# Reading a Three-Helix Binder Against a DsbD Domain

The target is a domain of the protein-disulfide reductase DsbD from Nevskia, a family that passes reducing power across the bacterial inner membrane. Everything below, structures and outcomes alike, is computed rather than measured: a structure prediction model judges how well each interface holds together.

Target sequence: MNRLRSLLLPLSGLALALMASAPAAALDFGRKVNGADDLLSADQAFKLVSAIRSADGIHLNWAIEPGYYLYRQRFHVEPVVVGEGAGAAALAALKLPKGESKHDEHFGDVEIYKTQVEAVLPLARGAAAPTQLKVRWQGCAEAGVCYPPVTRVVDVIAAP

Starting design: GEDFEFSEEERALMERFRPRYEEFFEEPEGERFYRSQGMTREEYFRLMFRINKREYREELRRQ

Backbone model:
Amino acid sequence: MNRLRSLLLPLSGLALALMASAPAAALDFGRKVNGADDLLSADQAFKLVSAIRSADGIHLNWAIEPGYYLYRQRFHVEPVVVGEGAGAAALAALKLPKGESKHDEHFGDVEIYKTQVEAVLPLARGAAAPTQLKVRWQGCAEAGVCYPPVTRVVDVIAAP
Amino acid sequence: GEDFEFSEEERALMERFRPRYEEFFEEPEGERFYRSQGMTREEYFRLMFRINKREYREELRRQ
Repeated sequence: MNRLRSLLLPLSGLALALMASAPAAALDFGRKVNGADDLLSADQAFKLVSAIRSADGIHLNWAIEPGYYLYRQRFHVEPVVVGEGAGAAALAALKLPKGESKHDEHFGDVEIYKTQVEAVLPLARGAAAPTQLKVRWQGCAEAGVCYPPVTRVVDVIAAP
Repeated sequence: GEDFEFSEEERALMERFRPRYEEFFEEPEGERFYRSQGMTREEYFRLMFRINKREYREELRRQ
């Protein structure tokens, strides 16, 4: 009665687990590039939809597409200077609501807005208002791509 | 060069908008901004140009 020697089983199983047919090394940089085809442009993702003068100041409203967000700390507004007295309005601090807290792997602890945000540039009741504002904002796709700041000159419209 | 990603018109457009990006990169947050995304300045600029080039072309046309 011979003892079976189990030691010489060649690994004749189709060890075709060598799915190494596709070298992925050339794709690491391209992952972000490939994602770009699905990304909205900054103008599509972040829309300043209104700038309206009311009694307490100028109200600015953004629409924010699903899957995108704006940084609270990256908003800036200044009047467009078109004559005497226009510089005085540039001193008011922009009022922004509390945002959602987020740990951003790029910037650490930040506040963000999704869906929409309203900001108020305070103006004293009856104060002269600029007719145009230079407005800056900045945001990211949740997919992990962050956009440069956007700056736009917009018209201020009186409340109806 | 060997830039097959962009046409001659697109490369000219890129140079018109590059100063806007360079201005941002010189801000304190600007340097951290592209480095934290694992890209060089040029890699980041080219990516953002591809995403936004339609709007940049339209912006230039309005001048």

The starting design is a 63-residue minibinder of three helices. On helix 1, binder Tyr21 and Phe24 rest against target Pro148, and Phe24 also reaches Pro149. Glu27, in the loop that follows, forms salt bridges with target Arg74 and Arg136. On helix 2, Phe33 sits among target Phe107, Gln138, Cys146 and Tyr147, while Ser36 meets His106. Helix 3 runs from Tyr44, hydrogen-bonded to the backbone of target Cys146, past Met48 and Ile51 to Asn52 and Glu55, which reach the target's Ser41–Asp43 stretch. This design is the first baseline; each variant is compared with the baseline of its moment.

## The Tyr147–Pro148 surface

Is the p.Met48Leu variant predicted to be the better binder here?

Yes, predicted better, and Leu48 joins the baseline. Met48, on helix 3, touches target Tyr147 and Pro148; Leu48 keeps only Tyr147. Nearby, however, binder Phe24 gains Tyr147 and Arg32 gains His106, while Phe33 gives up Tyr147. The side chain of Gln37 trades the backbone of Cys146 for that of Gly144. Perhaps the compact, greasy leucine lets its neighbors settle better.

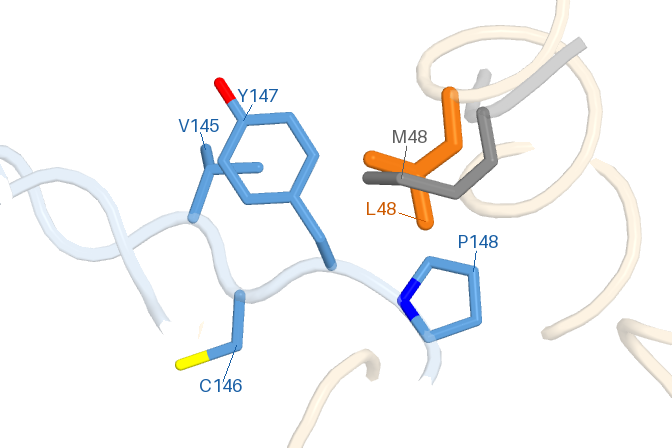
Close-up of p.Met48Leu, with the old side chain gray, the new one orange and target residues Val145, Cys146, Tyr147 and Pro148 blue. These views use one predicted model apiece and draw its polar contacts as dashes; the text counts only contacts that most of the models share.

Is the effect of p.Tyr21Arg on predicted affinity positive, negative, or null?

Negative, and strongly so in the prediction; the baseline stands. Tyr21, on helix 1, lies against target Pro148. With arginine the model finds no pose it trusts, so there are no new contacts to read. A likely reason is that a charged chain is a poor substitute for an aromatic ring against proline.

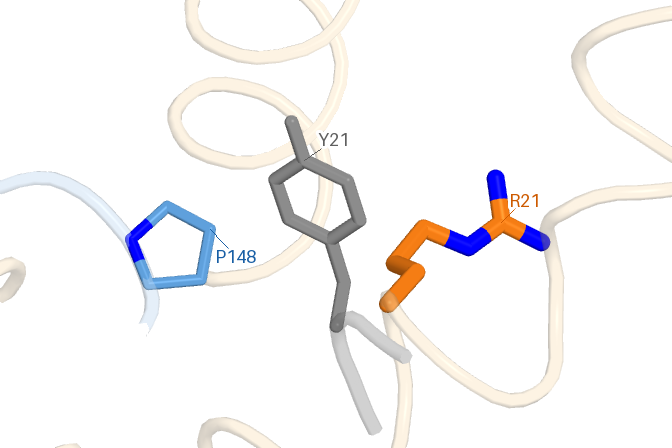
Close-up of p.Tyr21Arg, the variant laid onto the earlier design's pose, with target Pro148.

## His106 and the Leu39–Ala42 loop

Claim: the variant with p.Ser36Asn and p.Ile51Val and the baseline bind the target about equally. True or false?

False; the variant is predicted to bind far better, and both replacements are carried forward. On helix 2, Ser36 touches target Glu105 and hydrogen-bonds to His106. Asn36 keeps both and also packs against His106, plausibly because it is the larger polar side chain. On helix 3, Val51 keeps isoleucine's contacts with Leu39 and Ser41. The two arrive together, so neither can claim the gain.

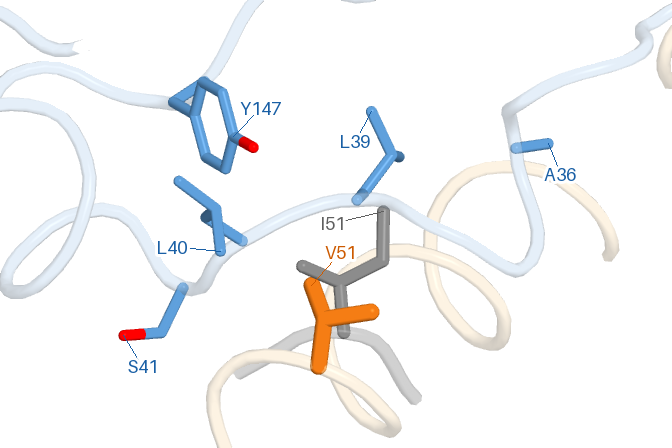
Close-up of p.Ile51Val, with target residues Ala36, Leu39, Leu40, Ser41 and Tyr147.

Relative to the baseline, would p.Glu43Asp with p.Asn52Phe be expected to raise or lower binding to the target?

Lower it, most likely, and by a large margin; the baseline is unchanged. Glu43 has no steady target contact. Asn52, further along helix 3, touches target Ser41 and hydrogen-bonds to the backbone of Ala42. The variant has no reliable pose. Phenylalanine cannot make that side-chain hydrogen bond, which may be the trouble, though the pairing leaves this unproven.

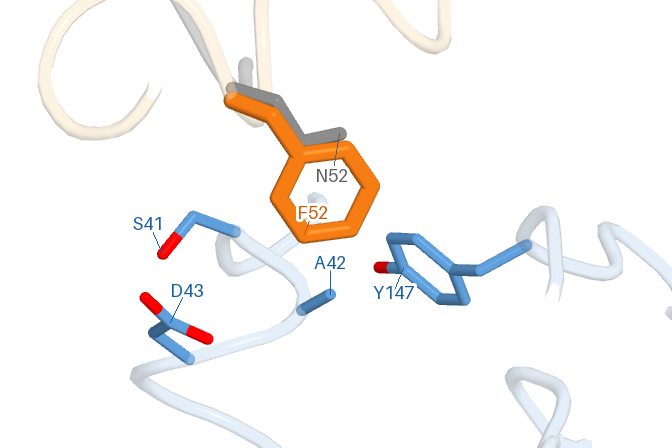
Close-up of p.Asn52Phe, the variant laid onto the earlier design's pose, with target residues Ser41, Ala42, Asp43 and Tyr147.

## Tyr44 and Val51 along helix 3

How does p.Glu29Asp with p.Tyr44Val change predicted affinity for the target?

It probably lowers it, and greatly; neither replacement is kept. Glu29, in the loop before helix 2, makes only marginal contact with target His106. Tyr44, at the start of helix 3, packs against Val145 and hydrogen-bonds to the backbone of Cys146. No dependable pose emerges for the variant. Valine has no polar group to replace that hydrogen bond, a plausible but not isolated cause.

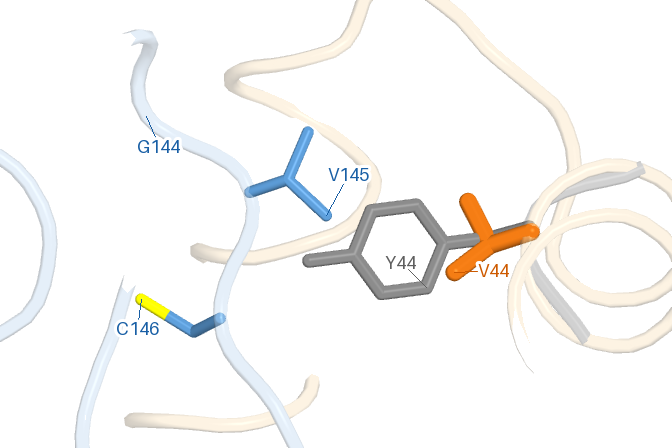
Close-up of p.Tyr44Val, the variant laid onto the earlier design's pose, with target residues Gly144, Val145 and Cys146.

Does the variant with p.Val51Asn and p.Glu59Leu hold on to the target more tightly?

Seemingly not; its predicted grip loosens a great deal, and the baseline holds. Val51 packs against target Leu39 and Ser41, whereas Glu59 has no steady contact. The model cannot place the variant with confidence. Polar asparagine probably suits the spot beside Leu39 less well, but the change at 59 may contribute.

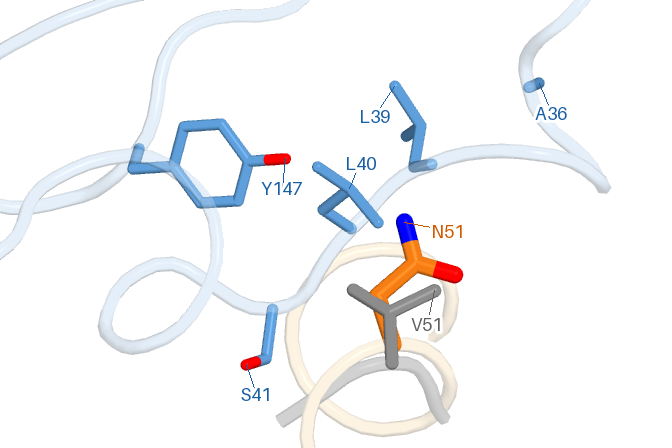
Close-up of p.Val51Asn, the variant laid onto the earlier design's pose, with target residues Ala36, Leu39, Leu40, Ser41 and Tyr147.

Is the variant with p.Glu29Lys and p.Tyr44Trp predicted to be the better binder here?

No, predicted far worse, so the baseline remains. Here the binder takes up a different pose. Lys29 now packs against target Asp155 and hydrogen-bonds to the backbone of Val156, and Trp44 hydrogen-bonds to the backbone of Val49 instead of Cys146. Lysine's charge may favor the contact with Asp155, but the contacts do not show which replacement drives the shift.

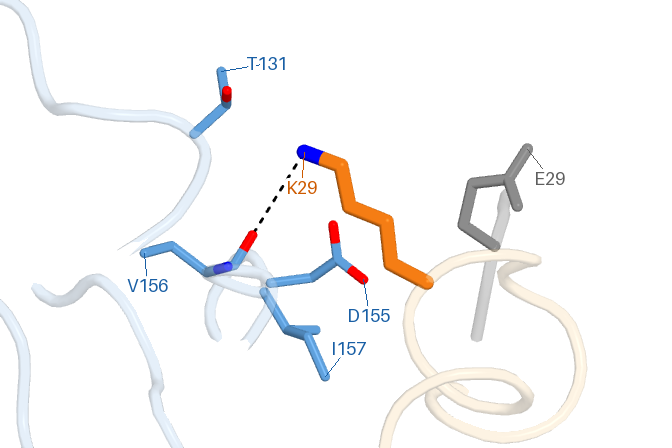
Close-up of p.Glu29Lys, the old binder laid onto the new pose, with target residues Thr131, Asp155, Val156 and Ile157.

Is the effect of p.Tyr44His with p.Val51Ala on predicted affinity positive, negative, or null?

Negative, with a large predicted loss; the baseline is kept. Tyr44 gives up its place against Val145 and its hydrogen bond to the backbone of Cys146, and Val51 its place against Leu39 and Ser41. What replaces them is unknown, since the pose is not trustworthy. Both new side chains are smaller, so lost packing is a reasonable guess, with the blame undivided.

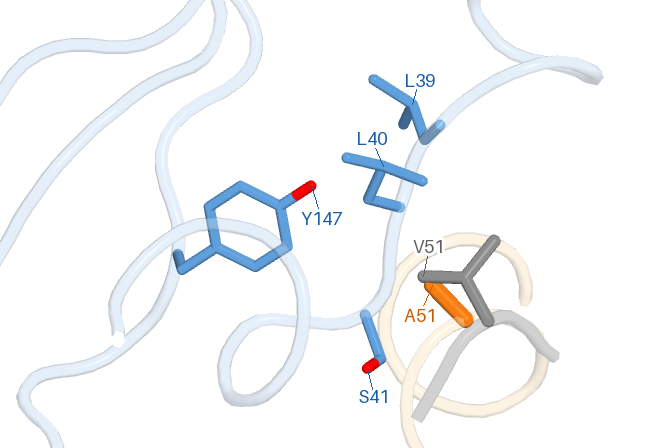
Close-up of p.Val51Ala, the variant laid onto the earlier design's pose, with target residues Leu39, Leu40, Ser41 and Tyr147.

## The aromatic residues of helices 1 and 2, and their neighbors

Claim: the variant with p.Tyr21Trp and p.Phe33Met and the baseline bind the target about equally. True or false?

False; the variant is predicted to bind far worse, and the baseline stays. Tyr21 rests on target Pro148, and Phe33, on helix 2, packs among His106, Phe107 and Cys146. The new arrangement cannot be read with confidence. Methionine removes an aromatic ring from the Phe33 site, a possible cause, but this pair alone cannot separate the two effects.

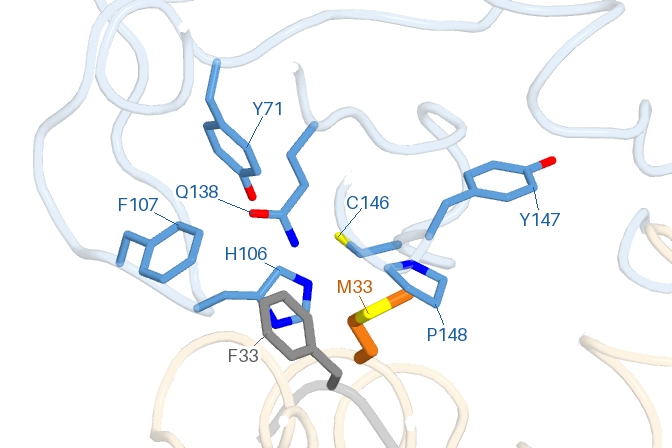
Close-up of p.Phe33Met, the variant laid onto the earlier design's pose, with target residues Tyr71, His106, Phe107, Gln138, Cys146, Tyr147 and Pro148.

Relative to the baseline, would p.Tyr21Leu with p.Leu48Val be expected to raise or lower binding to the target?

Lower it, most likely, and substantially; the baseline does not move. Leu21 still touches target Pro148, but Val48 contacts Pro148 rather than Tyr147. Phe24 also loses Tyr147, and Asn36 loses its hydrogen bond to His106. A new salt bridge from Glu29 to Arg74 does not rescue the prediction. Losing the ring at 21 and bulk at 48 may both matter.

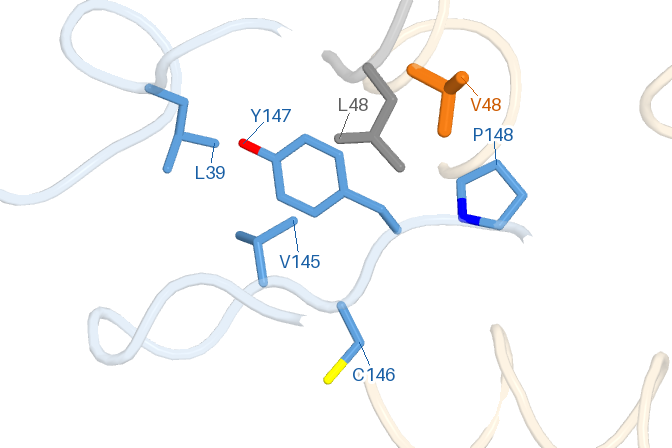
Close-up of p.Leu48Val, with target residues Leu39, Val145, Cys146, Tyr147 and Pro148.

How does p.Leu60Ala change predicted affinity for the target?

It probably leaves it unchanged, and the baseline keeps Leu60. This residue, late in helix 3, has no steady target contact before or after. Gln37 loses its packing against target Gly144, with no visible penalty. A site away from the interface plausibly has little say in binding.

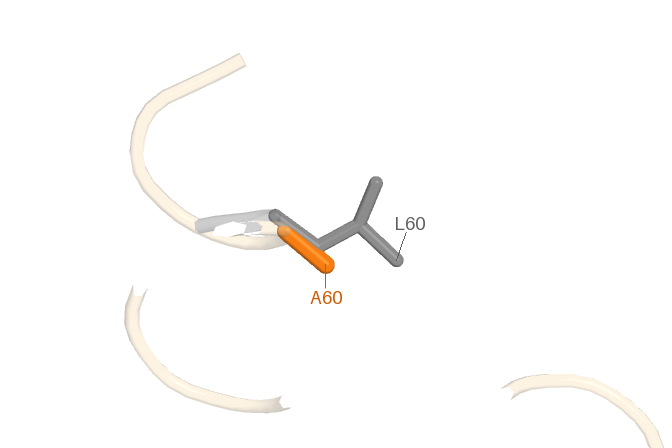
Close-up of p.Leu60Ala, the old binder laid onto the new pose; no target residue is close enough to be drawn.

Does the variant with p.Asn36Gln and p.Leu48Met hold on to the target more tightly?

Seemingly not; its predicted grip loosens markedly, and the baseline stays. Gln36 still packs against target His106 but loses the hydrogen bond to it and the contact with Glu105. Met48 touches both Tyr147 and Pro148, yet Phe24 loses Tyr147 and Tyr44 loses Val145. Glutamine's extra length may misplace its polar end, though the two replacements are not separated.

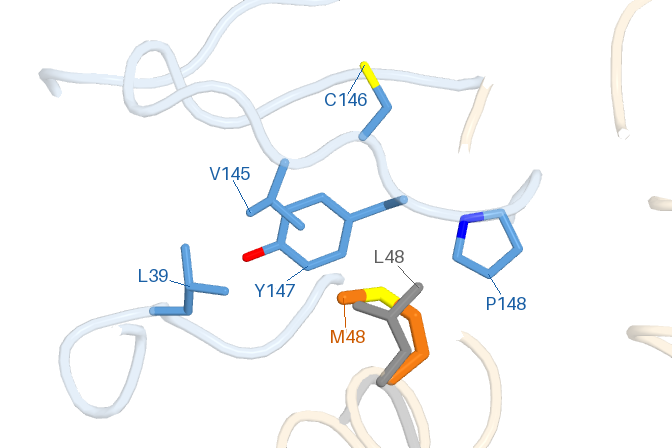
Close-up of p.Leu48Met, with target residues Leu39, Val145, Cys146, Tyr147 and Pro148.

## From Cys146 to Asp43, and back to His106

Is the variant with p.Tyr44Phe and p.Glu55Gln predicted to be the better binder here?

No, predicted far worse; the baseline is retained. Tyr44 packs against target Val145 and hydrogen-bonds to the backbone of Cys146. Glu55 hydrogen-bonds to Ser41 and packs against Asp43 despite their like charges. The model offers no pose worth reading. Phenylalanine keeps the ring but drops the hydroxyl, so the lost hydrogen bond is a suspect; the share due to Gln55 is unknown.

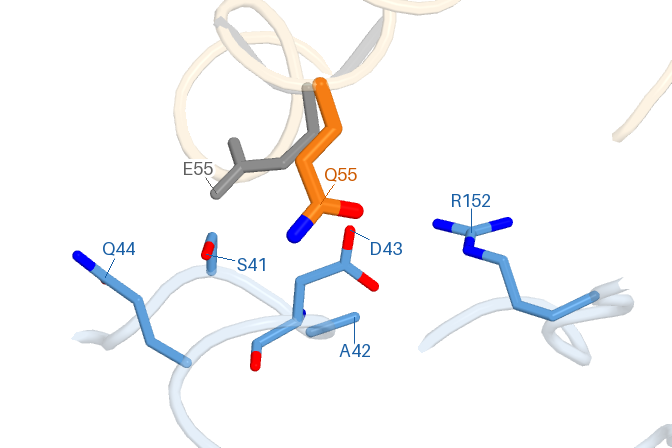
Close-up of p.Glu55Gln, the variant laid onto the earlier design's pose, with target residues Ser41, Ala42, Asp43, Gln44 and Arg152.

Is the effect of p.Phe33Met alone on predicted affinity positive, negative, or null?

Negative, and by a wide predicted margin; Phe33 stays in the baseline. Met33 still touches target His106, Phe107 and Cys146, so the contacts scarcely explain the drop. Asn36 does lose Glu105, and binder Arg20 comes near the like-charged Arg152. The missing aromatic ring is the likeliest reason. This replacement is damaging without any change at Tyr21.

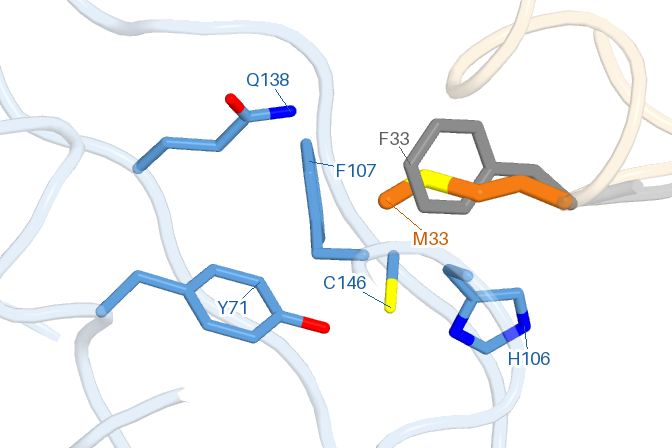
Close-up of p.Phe33Met, with target residues Tyr71, His106, Phe107, Gln138 and Cys146.

Claim: the variant with p.Leu48Gln and p.Asn52Arg and the baseline bind the target about equally. True or false?

False; the variant is predicted to bind far worse, and the baseline carries on. Leu48 packs against target Tyr147; Asn52 touches Ser41 and hydrogen-bonds to the backbone of Ala42. No firm pose follows the replacements. Polar glutamine probably suits the Tyr147 contact less than leucine, while arginine brings bulk and charge to 52, but their effects stay entangled.

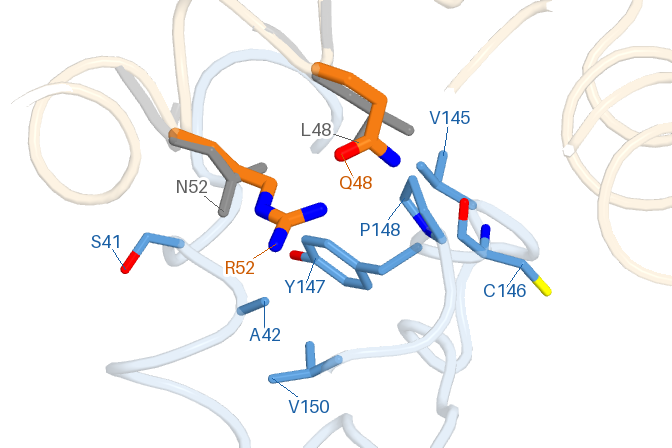
Close-up of p.Leu48Gln and p.Asn52Arg, the variant laid onto the earlier design's pose, with target residues Ser41, Ala42, Val145, Cys146, Tyr147, Pro148 and Val150.

Relative to the baseline, would p.Arg32Met be expected to raise or lower binding to the target?

Neither; it would likely leave binding unchanged, and the baseline keeps Arg32. At the start of helix 2, the arginine side chain hydrogen-bonds to the backbone of target Glu105 and packs against His106. Met32 has only a fleeting contact with His106. Losing so much at no predicted cost suggests that Arg32 contributes little.

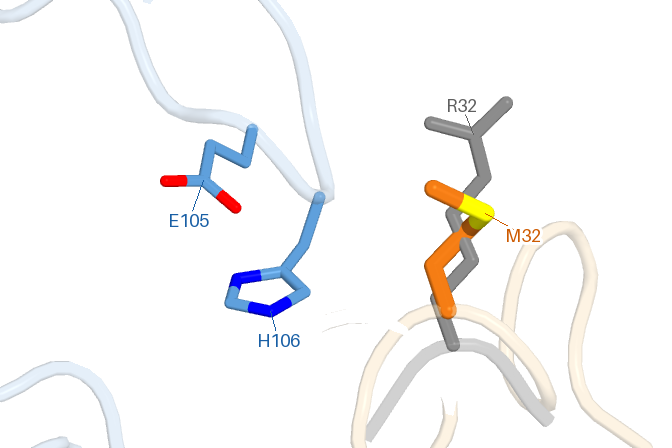
Close-up of p.Arg32Met, with target residues Glu105 and His106.

## Pro149, Asp43 and the two sides of helix 2

How does p.Phe24Trp with p.Glu55Asp change predicted affinity for the target?

It probably raises it, and both replacements enter the baseline. On helix 1, Trp24 keeps target Tyr147, Pro148 and Pro149 and adds Cys146, as a larger aromatic plausibly would. On helix 3, Asp55 keeps its hydrogen bond to Ser41 and adds others to the backbone of Ala42 and Asp43, though like charges still face each other. Some contacts of Asn36, Gln37 and Asn52 disappear. The gain belongs to the pair.

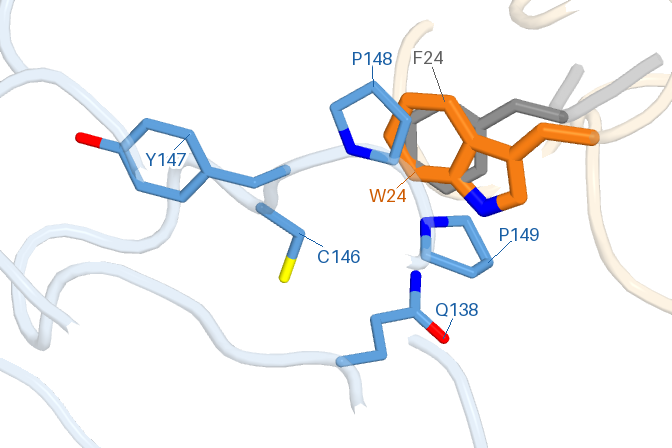
Close-up of p.Phe24Trp, with target residues Gln138, Cys146, Tyr147, Pro148 and Pro149.

Does the p.Arg32Val variant hold on to the target more tightly?

Seemingly not; its predicted grip stays similar, and Arg32 remains in the baseline. Arginine and valine both pack against target His106. As with methionine, the positive charge appears dispensable here.

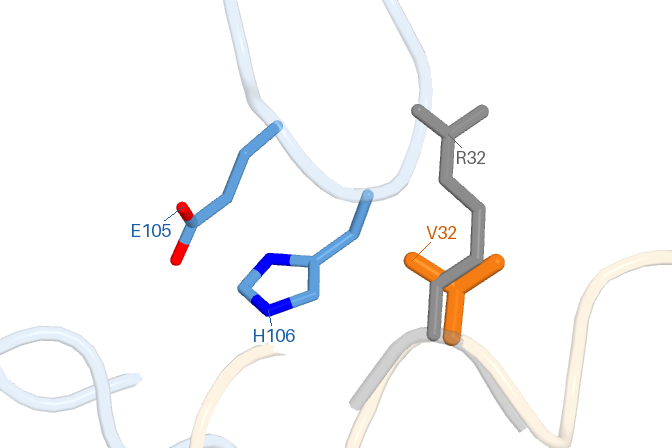
Close-up of p.Arg32Val, with target residues Glu105 and His106.

Is the variant with p.Phe33Trp and p.Gln37Phe predicted to be the better binder here?

No, predicted comparable, so neither replacement is adopted. Trp33 keeps phenylalanine's target contacts and adds Tyr71 and Gln138. Phe37 packs against Gly144 and Val145 but loses glutamine's hydrogen bond to the backbone of Gly144. Asn36 loses its contacts with His106, and Trp24 loses Cys146. Gains and losses may offset each other.

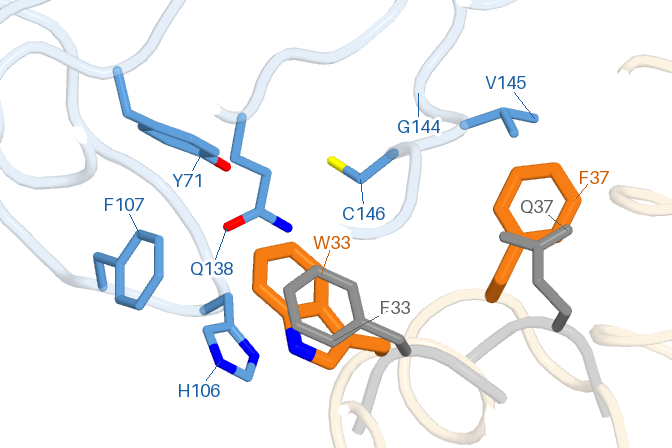
Close-up of p.Phe33Trp and p.Gln37Phe, with target residues Tyr71, His106, Phe107, Gln138, Gly144, Val145 and Cys146.

## The whole interface

The best design overall is the last baseline, predicted to bind far better than the start. It carries p.Phe24Trp, p.Ser36Asn, p.Met48Leu, p.Ile51Val and p.Glu55Asp.

Final design: GEDFEFSEEERALMERFRPRYEEWFEEPEGERFYRNQGMTREEYFRLLFRVNKRDYREELRRQ

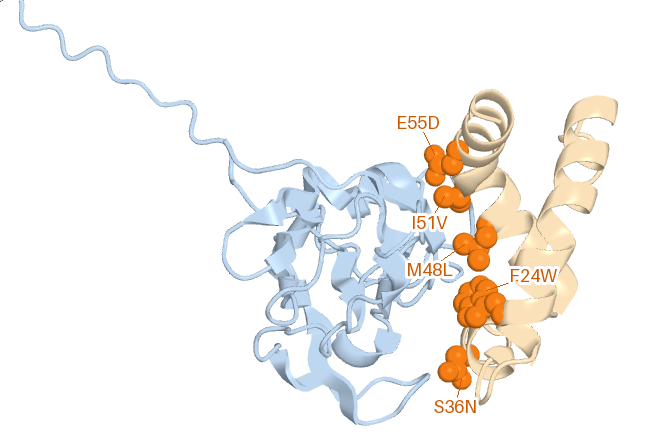
The whole final complex, target pale blue and binder pale orange, with the side chains that differ from the start as orange spheres.

## What this target wants from a binder

The predictions favor aromatic side chains against the target's Cys146–Pro149 stretch and around His106 and Phe107. Tyr21 should not become arginine, and Phe33 should not become methionine; each fails alone. Tryptophan at 33 is tolerated alongside Phe37. Tryptophan at 24 looks favorable, though it is tested only with Asp55.

Tyr44 seems to need both its ring and its hydroxyl: valine, tryptophan, histidine and phenylalanine all accompany large predicted losses, but always with a second replacement. Position 48 favors leucine over methionine, a preference seen in isolation at the outset. Valine at 51 suits the Leu39 side, while asparagine and alanine there appear only in failing pairs.

Near the target's Ser41–Asp43 loop, the predictions favor small polar or acidic side chains that can hydrogen-bond: Asn52 and Asp55. Bulky phenylalanine or arginine at 52 is best avoided, with the caution that each was paired. Asparagine at 36 suits His106, and the longer glutamine looks risky. Positions 32 and 60 appear permissive to the replacements tried, so effort is better spent elsewhere.